The target is a DUF1048 domain-containing protein from Paenibacillus. The binder, a nanobody, meets it at a largely helical site that mixes aromatic and basic side chains and is bordered by loops.

Target sequence: MSINDIIVGKKKWRAHVSRVKALPQDYQIVYKEIQKYLFKVGTVELTDWTGLLSGIIDLFEEGAVLGKGVFEVTGSDVAAFCDDLIKDSNT

Starting nanobody: QVQLVESGGGLVQAGGSLRLSCAASGSTDGILLTGWYRQAPGKQRELVAVILRGGSTAYADSVEGRSTISSDNAKNTVYLQLSSLKPEDTAVYYCNAFAFNFDGDDTVEEYWGQGTQVTVSS

The predicted pose of the binder on its target:
């Protein structure tokens, strides 16, 4: 991991904040819970988290454009949703 | 809310060593990473070293091999040990924390210390 990776990671985090704030409120609430969950299970580096969170925001933006509720995107078990994403990223 | 207080700066001869400290207080549980930036007169602020919550570290090429960043979580303090100091290391050194904001509208916040002067004489 390099200094440049950290600079890029911080920029991605700031961009994520802006993107999340543009989502419907139900998506914003669940996104914050996802961040708390990922923080608690914290087995990955900062740069891995920004990549994973980018993917989640992509899914949430698509769901919101289609008029879906947030649980139609994640399912009712949001922790399982996160666990599946973490498992897929560890290939 | 996170408050950062730097200490340990001063005047040191070339070849010498110095330990900078960054004490964090407030809502420190959300800190993702703590870093040291420096700014020499007439230059842009540059990131020097960083330590992540998980313990991973990264260093700028200019200080790699001459610096060690570490943390004491019991004291909420991050240290930057600088050795083999050169006049080129003369700068104001700033502590920086990047943290979750679990309660605010923004999900991350960035915090800065006041800076501590390091002056390396030849």
């Amino acid at each position: 991991m390099s200094i440049n990776d950290i600079i890029v990671g911080k920029k991605k985090w700031r961009a994520h904040v802006s993107r999340v704030k543009a989502l419907p409120q139900d998506y914003q609430i669940v996104y914050k819970e996802i961040q708390k969950y990922l923080f608690k299970v914290g087995t990955v580096e900062l740069t891995d988290w920004t990549g994973l969170l980018s993917g989640i925001i992509d899914l949430f933006e698509e769901g919101a454009v289609l008029g879906k509720g947030v649980f139609e995107v994640t399912g009712s078990d949001v922790a399982a949703f996160c666990d599946d994403l973490i498992k897929d990223s560890n290939t | 809310q996170v408050q950062l207080v730097e200490s340990g700066g001063g005047l040191v001869q070339a070849g010498g060593s110095l330990r900078l400290s960054c004490a964090a207080s407030g809502s420190t549980d959300g800190i993702l990473l703590t870093g040291w930036y420096r700014q020499a007169p007439g230059k842009q602020r540059e990131l020097v070293a960083v330590i992540l919550r998980g313990g991973s570290t990264a260093y700028a090429d200019s200080v790699e091999g001459r610096s060690t960043i570490s943390s004491d979580n019991a004291k909420n303090t991050v240290y930057l040990q600088l050795s083999s100091l050169k006049p080129e290391d003369t700068a104001v050194y700033y502590c920086n924390a990047f943290a979750f904001n679990f309660d605010g509208d923004d999900t991350v916040e960035e915090y800065w210390g006041q800076g501590t002067q390091v002056t390396v004489s030849s």

All structures and changes in binding described here come from calculation, and none has been checked by experiment. Numbering runs sequentially along each chain, not by an antibody scheme.

At the start, binder L32, F98, F100 and V108 gather around target W13, while binder L32, R53, F100 and F102 lie against target F39. Target K10 forms hydrogen bonds with binder Y37 and N96 and a salt bridge with binder E110. Each trial mutates the best design so far, called the reference, and is compared with it.

## Trial 1

What does G30N do in CDR1? Predicted binding is essentially unchanged, so the reference stays. Glycine and asparagine both only graze target F39, which suggests that this position contributes little.

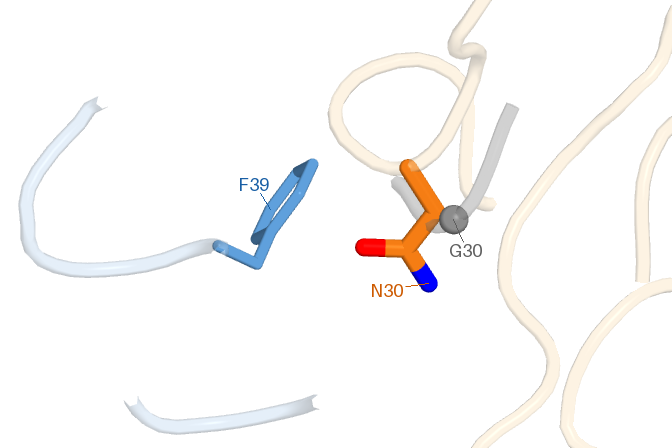
G30N beside target F39, with the old residue in gray, the new in orange and the target in blue. Dashes in these pictures mark polar contacts in a single prediction; some don't hold up in repeat predictions, and the text doesn't count them.

## Trial 2

How does L33S in CDR1 fare? Predicted affinity rises, and this design becomes the reference. Leucine rested against target K10, whereas serine hardly reaches target K10 or L46. Its neighbors gain contacts: binder L32 meets target L46, and binder L52 meets target I6 and T47. The smaller side chain may let them settle closer.

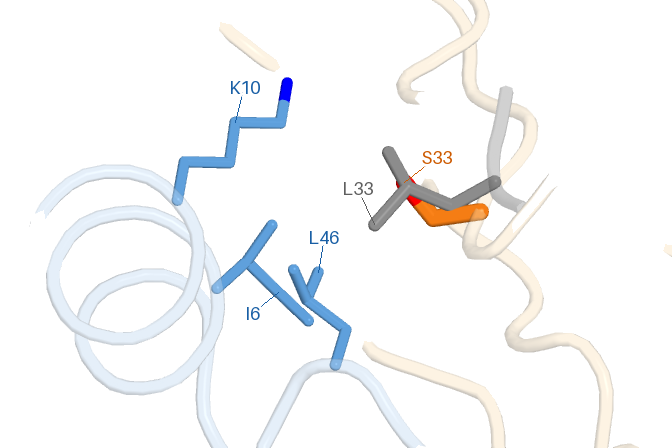
L33S with target I6, K10 and L46.

## Trial 3

What follows from reversing a CDR2 charge with R53E? The mutant is predicted to bind more weakly and is dropped. Glutamate still lies against target F39 but cannot donate arginine's hydrogen bond to its backbone. Binder L32, L52 and F102 also lose contacts, so that bond may steady the wider interface.

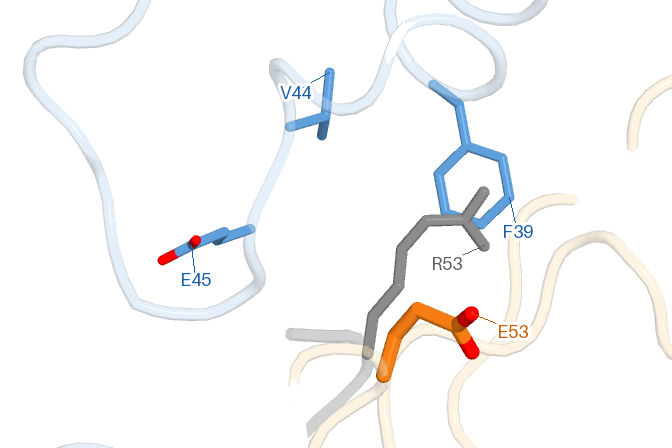
R53E with target F39, V44 and E45.

## Trial 4

What happens with F98R+F100Y in CDR3? The calculation strongly disfavors the pair. Binder F98 had covered target K10, W13 and L46, and binder F100 had covered target W13, Q35 and F39. The mutant cannot be placed reliably, so its contacts are unknown. Arginine near target K10 might be repelled, but neither mutation is tested alone.

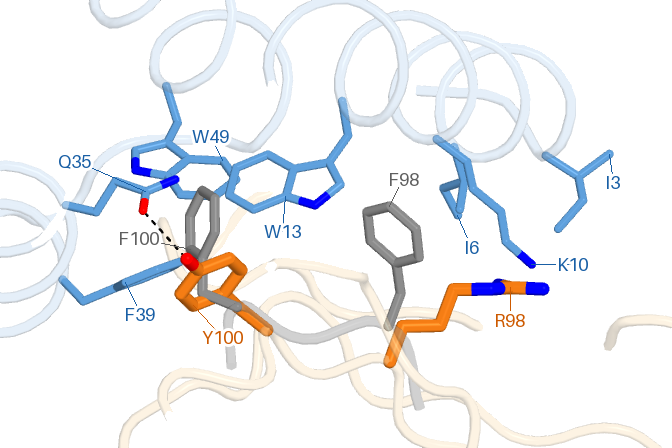
F98R+F100Y with target residues including K10, W13, Q35 and F39.

## Trial 5

Does V108I in CDR3 make a difference? It is predicted to bind more tightly and joins L33S in the reference. Both side chains touch target W13, R14 and V17, so no new partner explains the gain. Isoleucine's extra carbon may fill the same patch more fully.

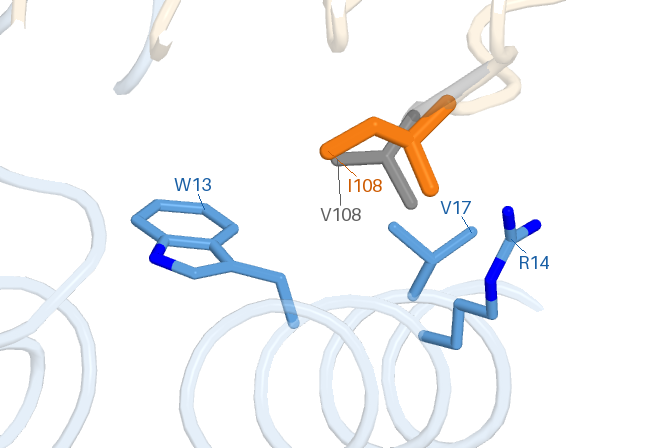
V108I against target W13, R14 and V17.

## Trial 6

What does an aromatic ring do in CDR1, with L32F? Predicted affinity falls sharply. Leucine spanned target W13, F39 and L46, but phenylalanine keeps only the last. Other contacts with the target's E45–T47 loop disappear, although binder S56 gains a hydrogen bond there. The ring is probably too bulky for this space.

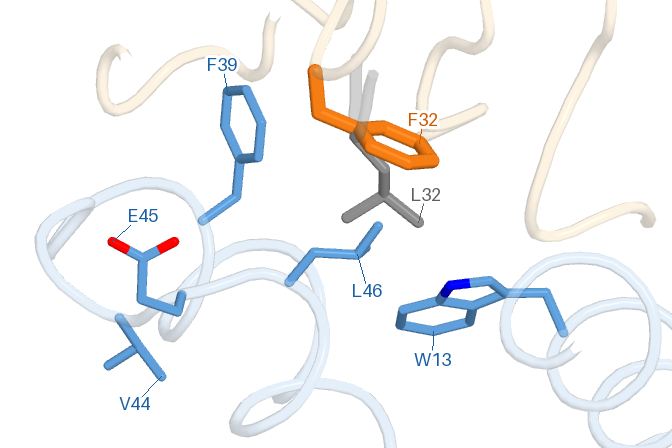
L32F with target W13, F39 and V44 to L46.

## Trial 7

How does CDR3 respond to F102Q? Predicted binding is greatly reduced. The ring lay across target Q35, K36 and F39, while glutamine reaches only target F39. Binder L32 also leaves target W13, and binder R53 loses its hydrogen bond to target F39. A flexible amide seems a poor substitute for a broad nonpolar face.

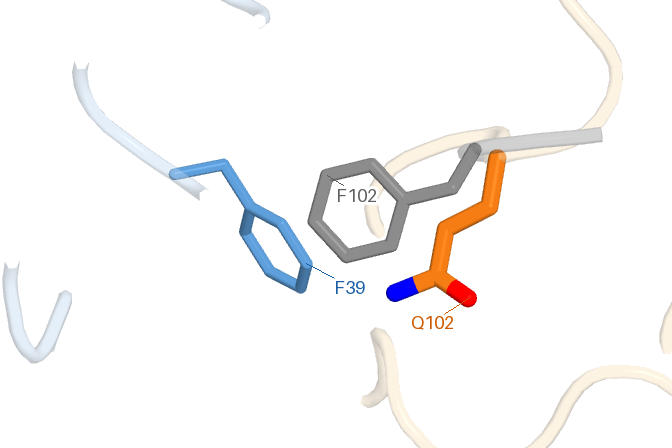
F102Q near target F39, with the old binder laid onto the new pose.

## Trial 8

What comes of S33N+F98G, in CDR1 and CDR3? The pair is predicted to bind far worse. Asparagine gains a hydrogen bond to target K10, but binder Y37 loses its own. Glycine gives up the ring's packing against target K10, W13, R14 and L46. That gap is a plausible cause, though the two effects are not separated.

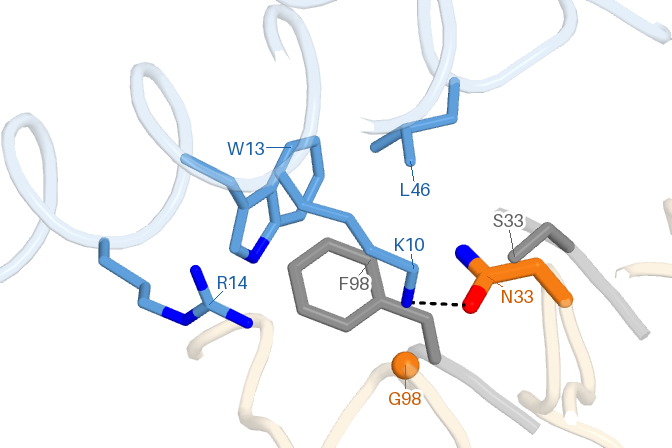
S33N+F98G with target K10, W13, R14 and L46.

## Trial 9

What about N96H, at the base of CDR3? It is strongly disfavored by the calculation. Asparagine's hydrogen bond to target K10 is lost, and histidine scarcely meets that lysine. Contacts with the target's E45–T47 loop also go. The compact amide probably places an acceptor where the larger ring cannot.

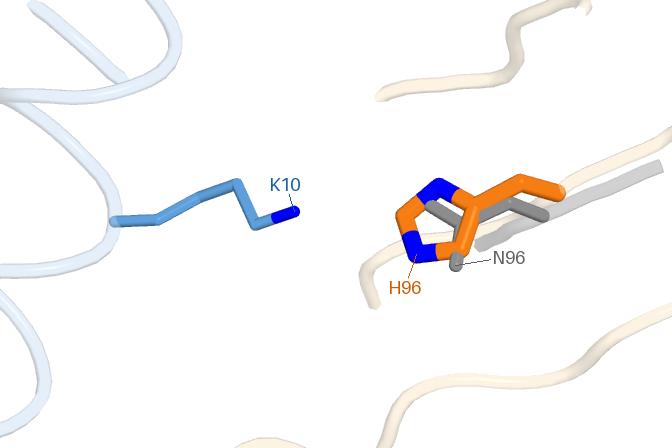
N96H beside target K10.

## Trial 10

How does I108M+E110D in CDR3 compare? Predicted affinity stays about level, and neither mutation is kept. Methionine covers target W13, R14 and V17 as isoleucine did, and aspartate preserves the salt bridges to target K10 and R14. Binder F102 adds a backbone hydrogen bond to target K32, with no evident net benefit. Both positions may tolerate similar chemistry, unless opposing effects cancel.

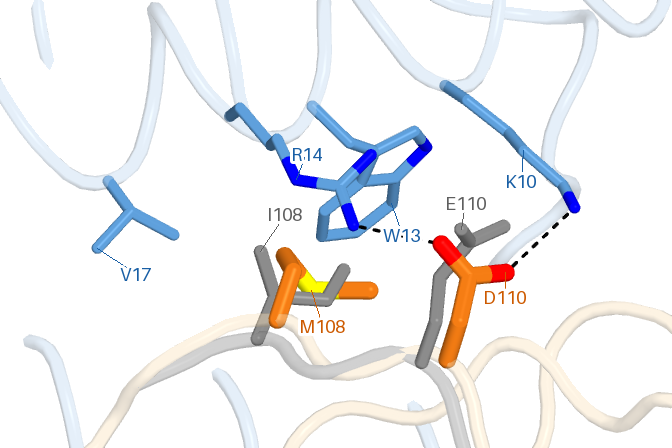
I108M+E110D with target K10, W13, R14 and V17.

## Trial 11

What if side-chain branching moves in CDR1 and CDR2, with L32I+L52I? Predicted affinity falls steeply. Binder I32 keeps target W13 but loses target F39 and L46. Binder I52 keeps target M1 and I6 but loses target E45, L46 and T47. Leucine and isoleucine are similarly hydrophobic, so shape appears to matter at one or both positions.

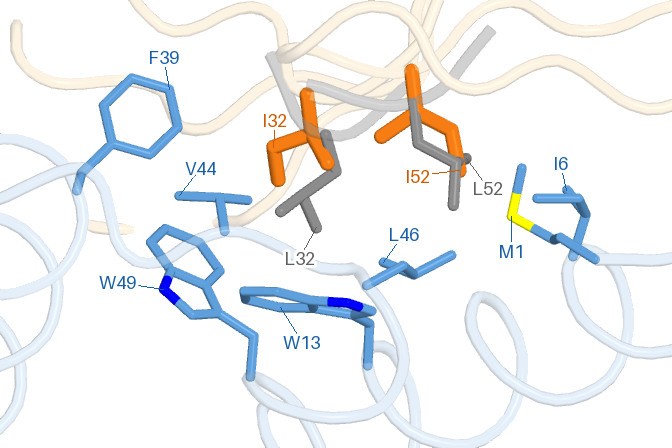
L32I+L52I with target residues including M1, I6, W13, F39 and L46.

## Trial 12

What does the uncharged replacement R53M do in CDR2? Predicted binding is reduced. Methionine only brushes target V44 and E45, losing both the packing and the backbone hydrogen bond at target F39. Like glutamate, it lacks a side-chain donor, which points to that bond as arginine's contribution.

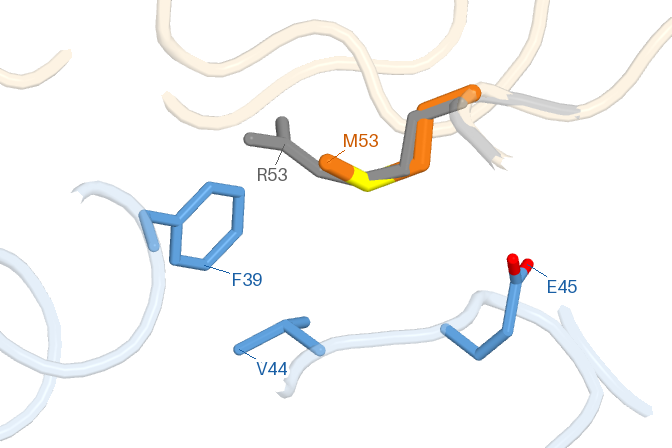
R53M with target F39, V44 and E45.

## Trial 13

What is the effect of adding a hydroxyl in CDR3, with F102Y? This design is predicted to bind worse. Tyrosine holds target K36 and F39 but loses target Q35. The penalty is milder than glutamine's, consistent with a site that prefers a ring without a polar tip.

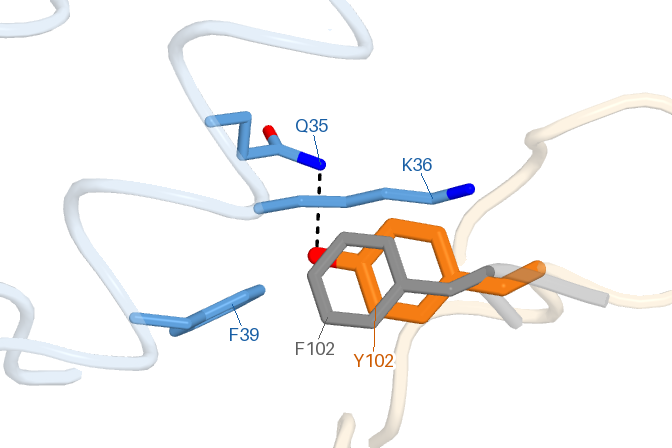
F102Y against target Q35, K36 and F39.

## Trial 14

Where does S33V in CDR1 lead? The mutant is predicted to bind much more weakly. Valine presses against target L46, which serine only skimmed, while binder L32 and L52 both lose that residue. As with the original leucine, extra bulk here seems to hold the neighbors away from the target loop.

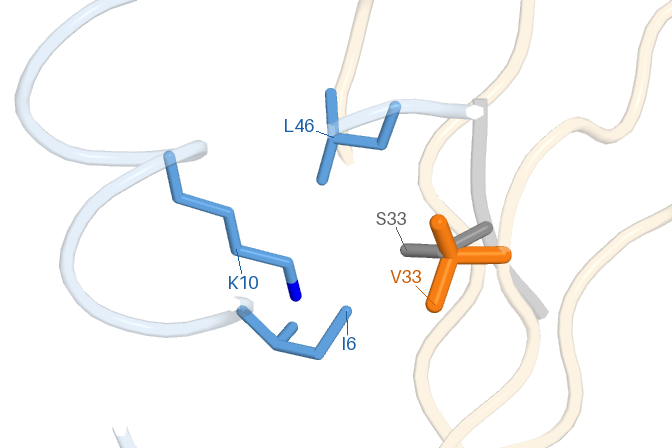
S33V with target I6, K10 and L46.

## Trial 15

What results from G104Y+I108L in CDR3? Predicted binding is improved, and both mutations enter the reference. Glycine grazed target K32, and tyrosine finds no consistent partner. Leucine keeps isoleucine's contacts with target W13, R14 and V17. Elsewhere, binder D106 switches its salt bridge from target K32 to K36, and binder A58 gains target I6. The loop may sit differently, but neither mutation can be credited alone.

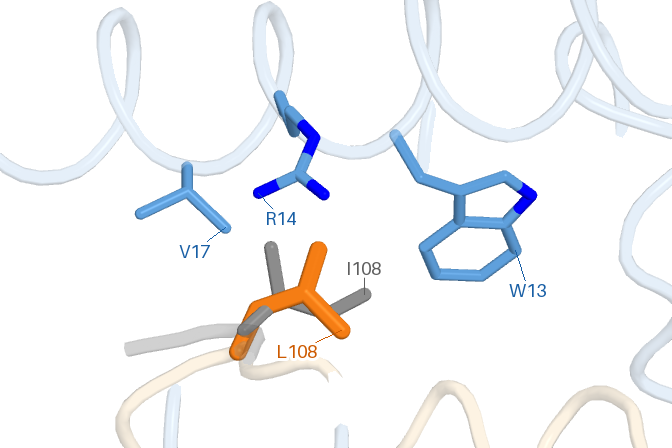
I108L against target W13, R14 and V17.

## Trial 16

How does L52Y+F98L fare, in CDR2 and CDR3? The calculation heavily disfavors it. Tyrosine touches target E45 and L46 but gives up target M1, I6 and T47. Binder L98 retains target L46 while losing target K10, W13 and R14. Binder R53 and G54 lose hydrogen bonds, and new contacts from binder S56 and F100 apparently do not compensate. Either mutation could be responsible.

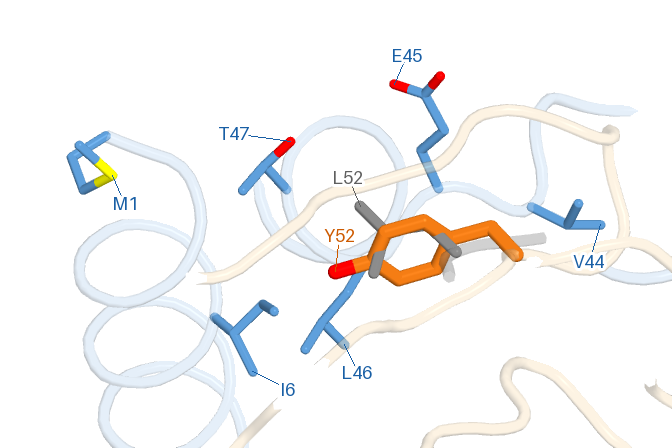
L52Y with target M1, I6 and V44 to T47.

## The resulting design

The best design carries L33S+G104Y+V108L relative to the start and is predicted to bind far more tightly, with a confidently modelled interface.

Final nanobody: QVQLVESGGGLVQAGGSLRLSCAASGSTDGILSTGWYRQAPGKQRELVAVILRGGSTAYADSVEGRSTISSDNAKNTVYLQLSSLKPEDTAVYYCNAFAFNFDYDDTLEEYWGQGTQVTVSS

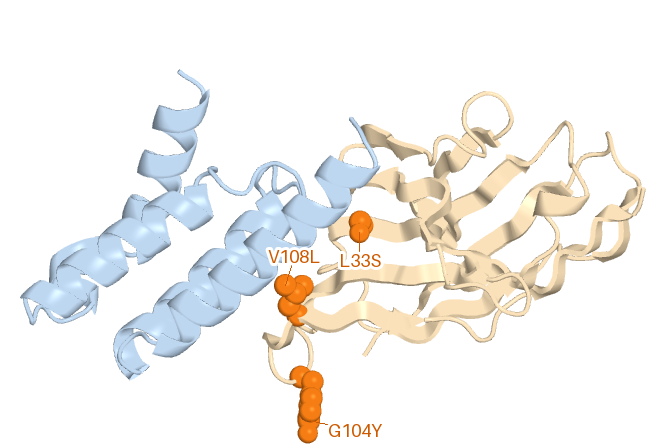
The final complex, with the target in pale blue, the binder in pale orange and the changed side chains as orange spheres.

The predictions favor a closely fitted hydrophobic surface over target W13, F39 and L46, built from leucines at binder positions 32 and 52 and phenylalanines at 98, 100 and 102. The evidence is direct for 32 and 102, while the others were changed only in pairs. Binder position 108 suits an aliphatic side chain larger than valine, and position 33 does best with a small serine.

Among polar contacts, the predictions favor binder N96 at target K10 and binder R53 at the backbone of target F39. The best design also retains binder Y37 at target K10 and an acid at binder position 110, facing target K10 and R14. The calculations argue against more bulk at binder positions 32, 33 or 96, polar groups at 102, loss of the donor at 53, and combinations that remove the ring at 98 or reshape the leucines at 32 and 52.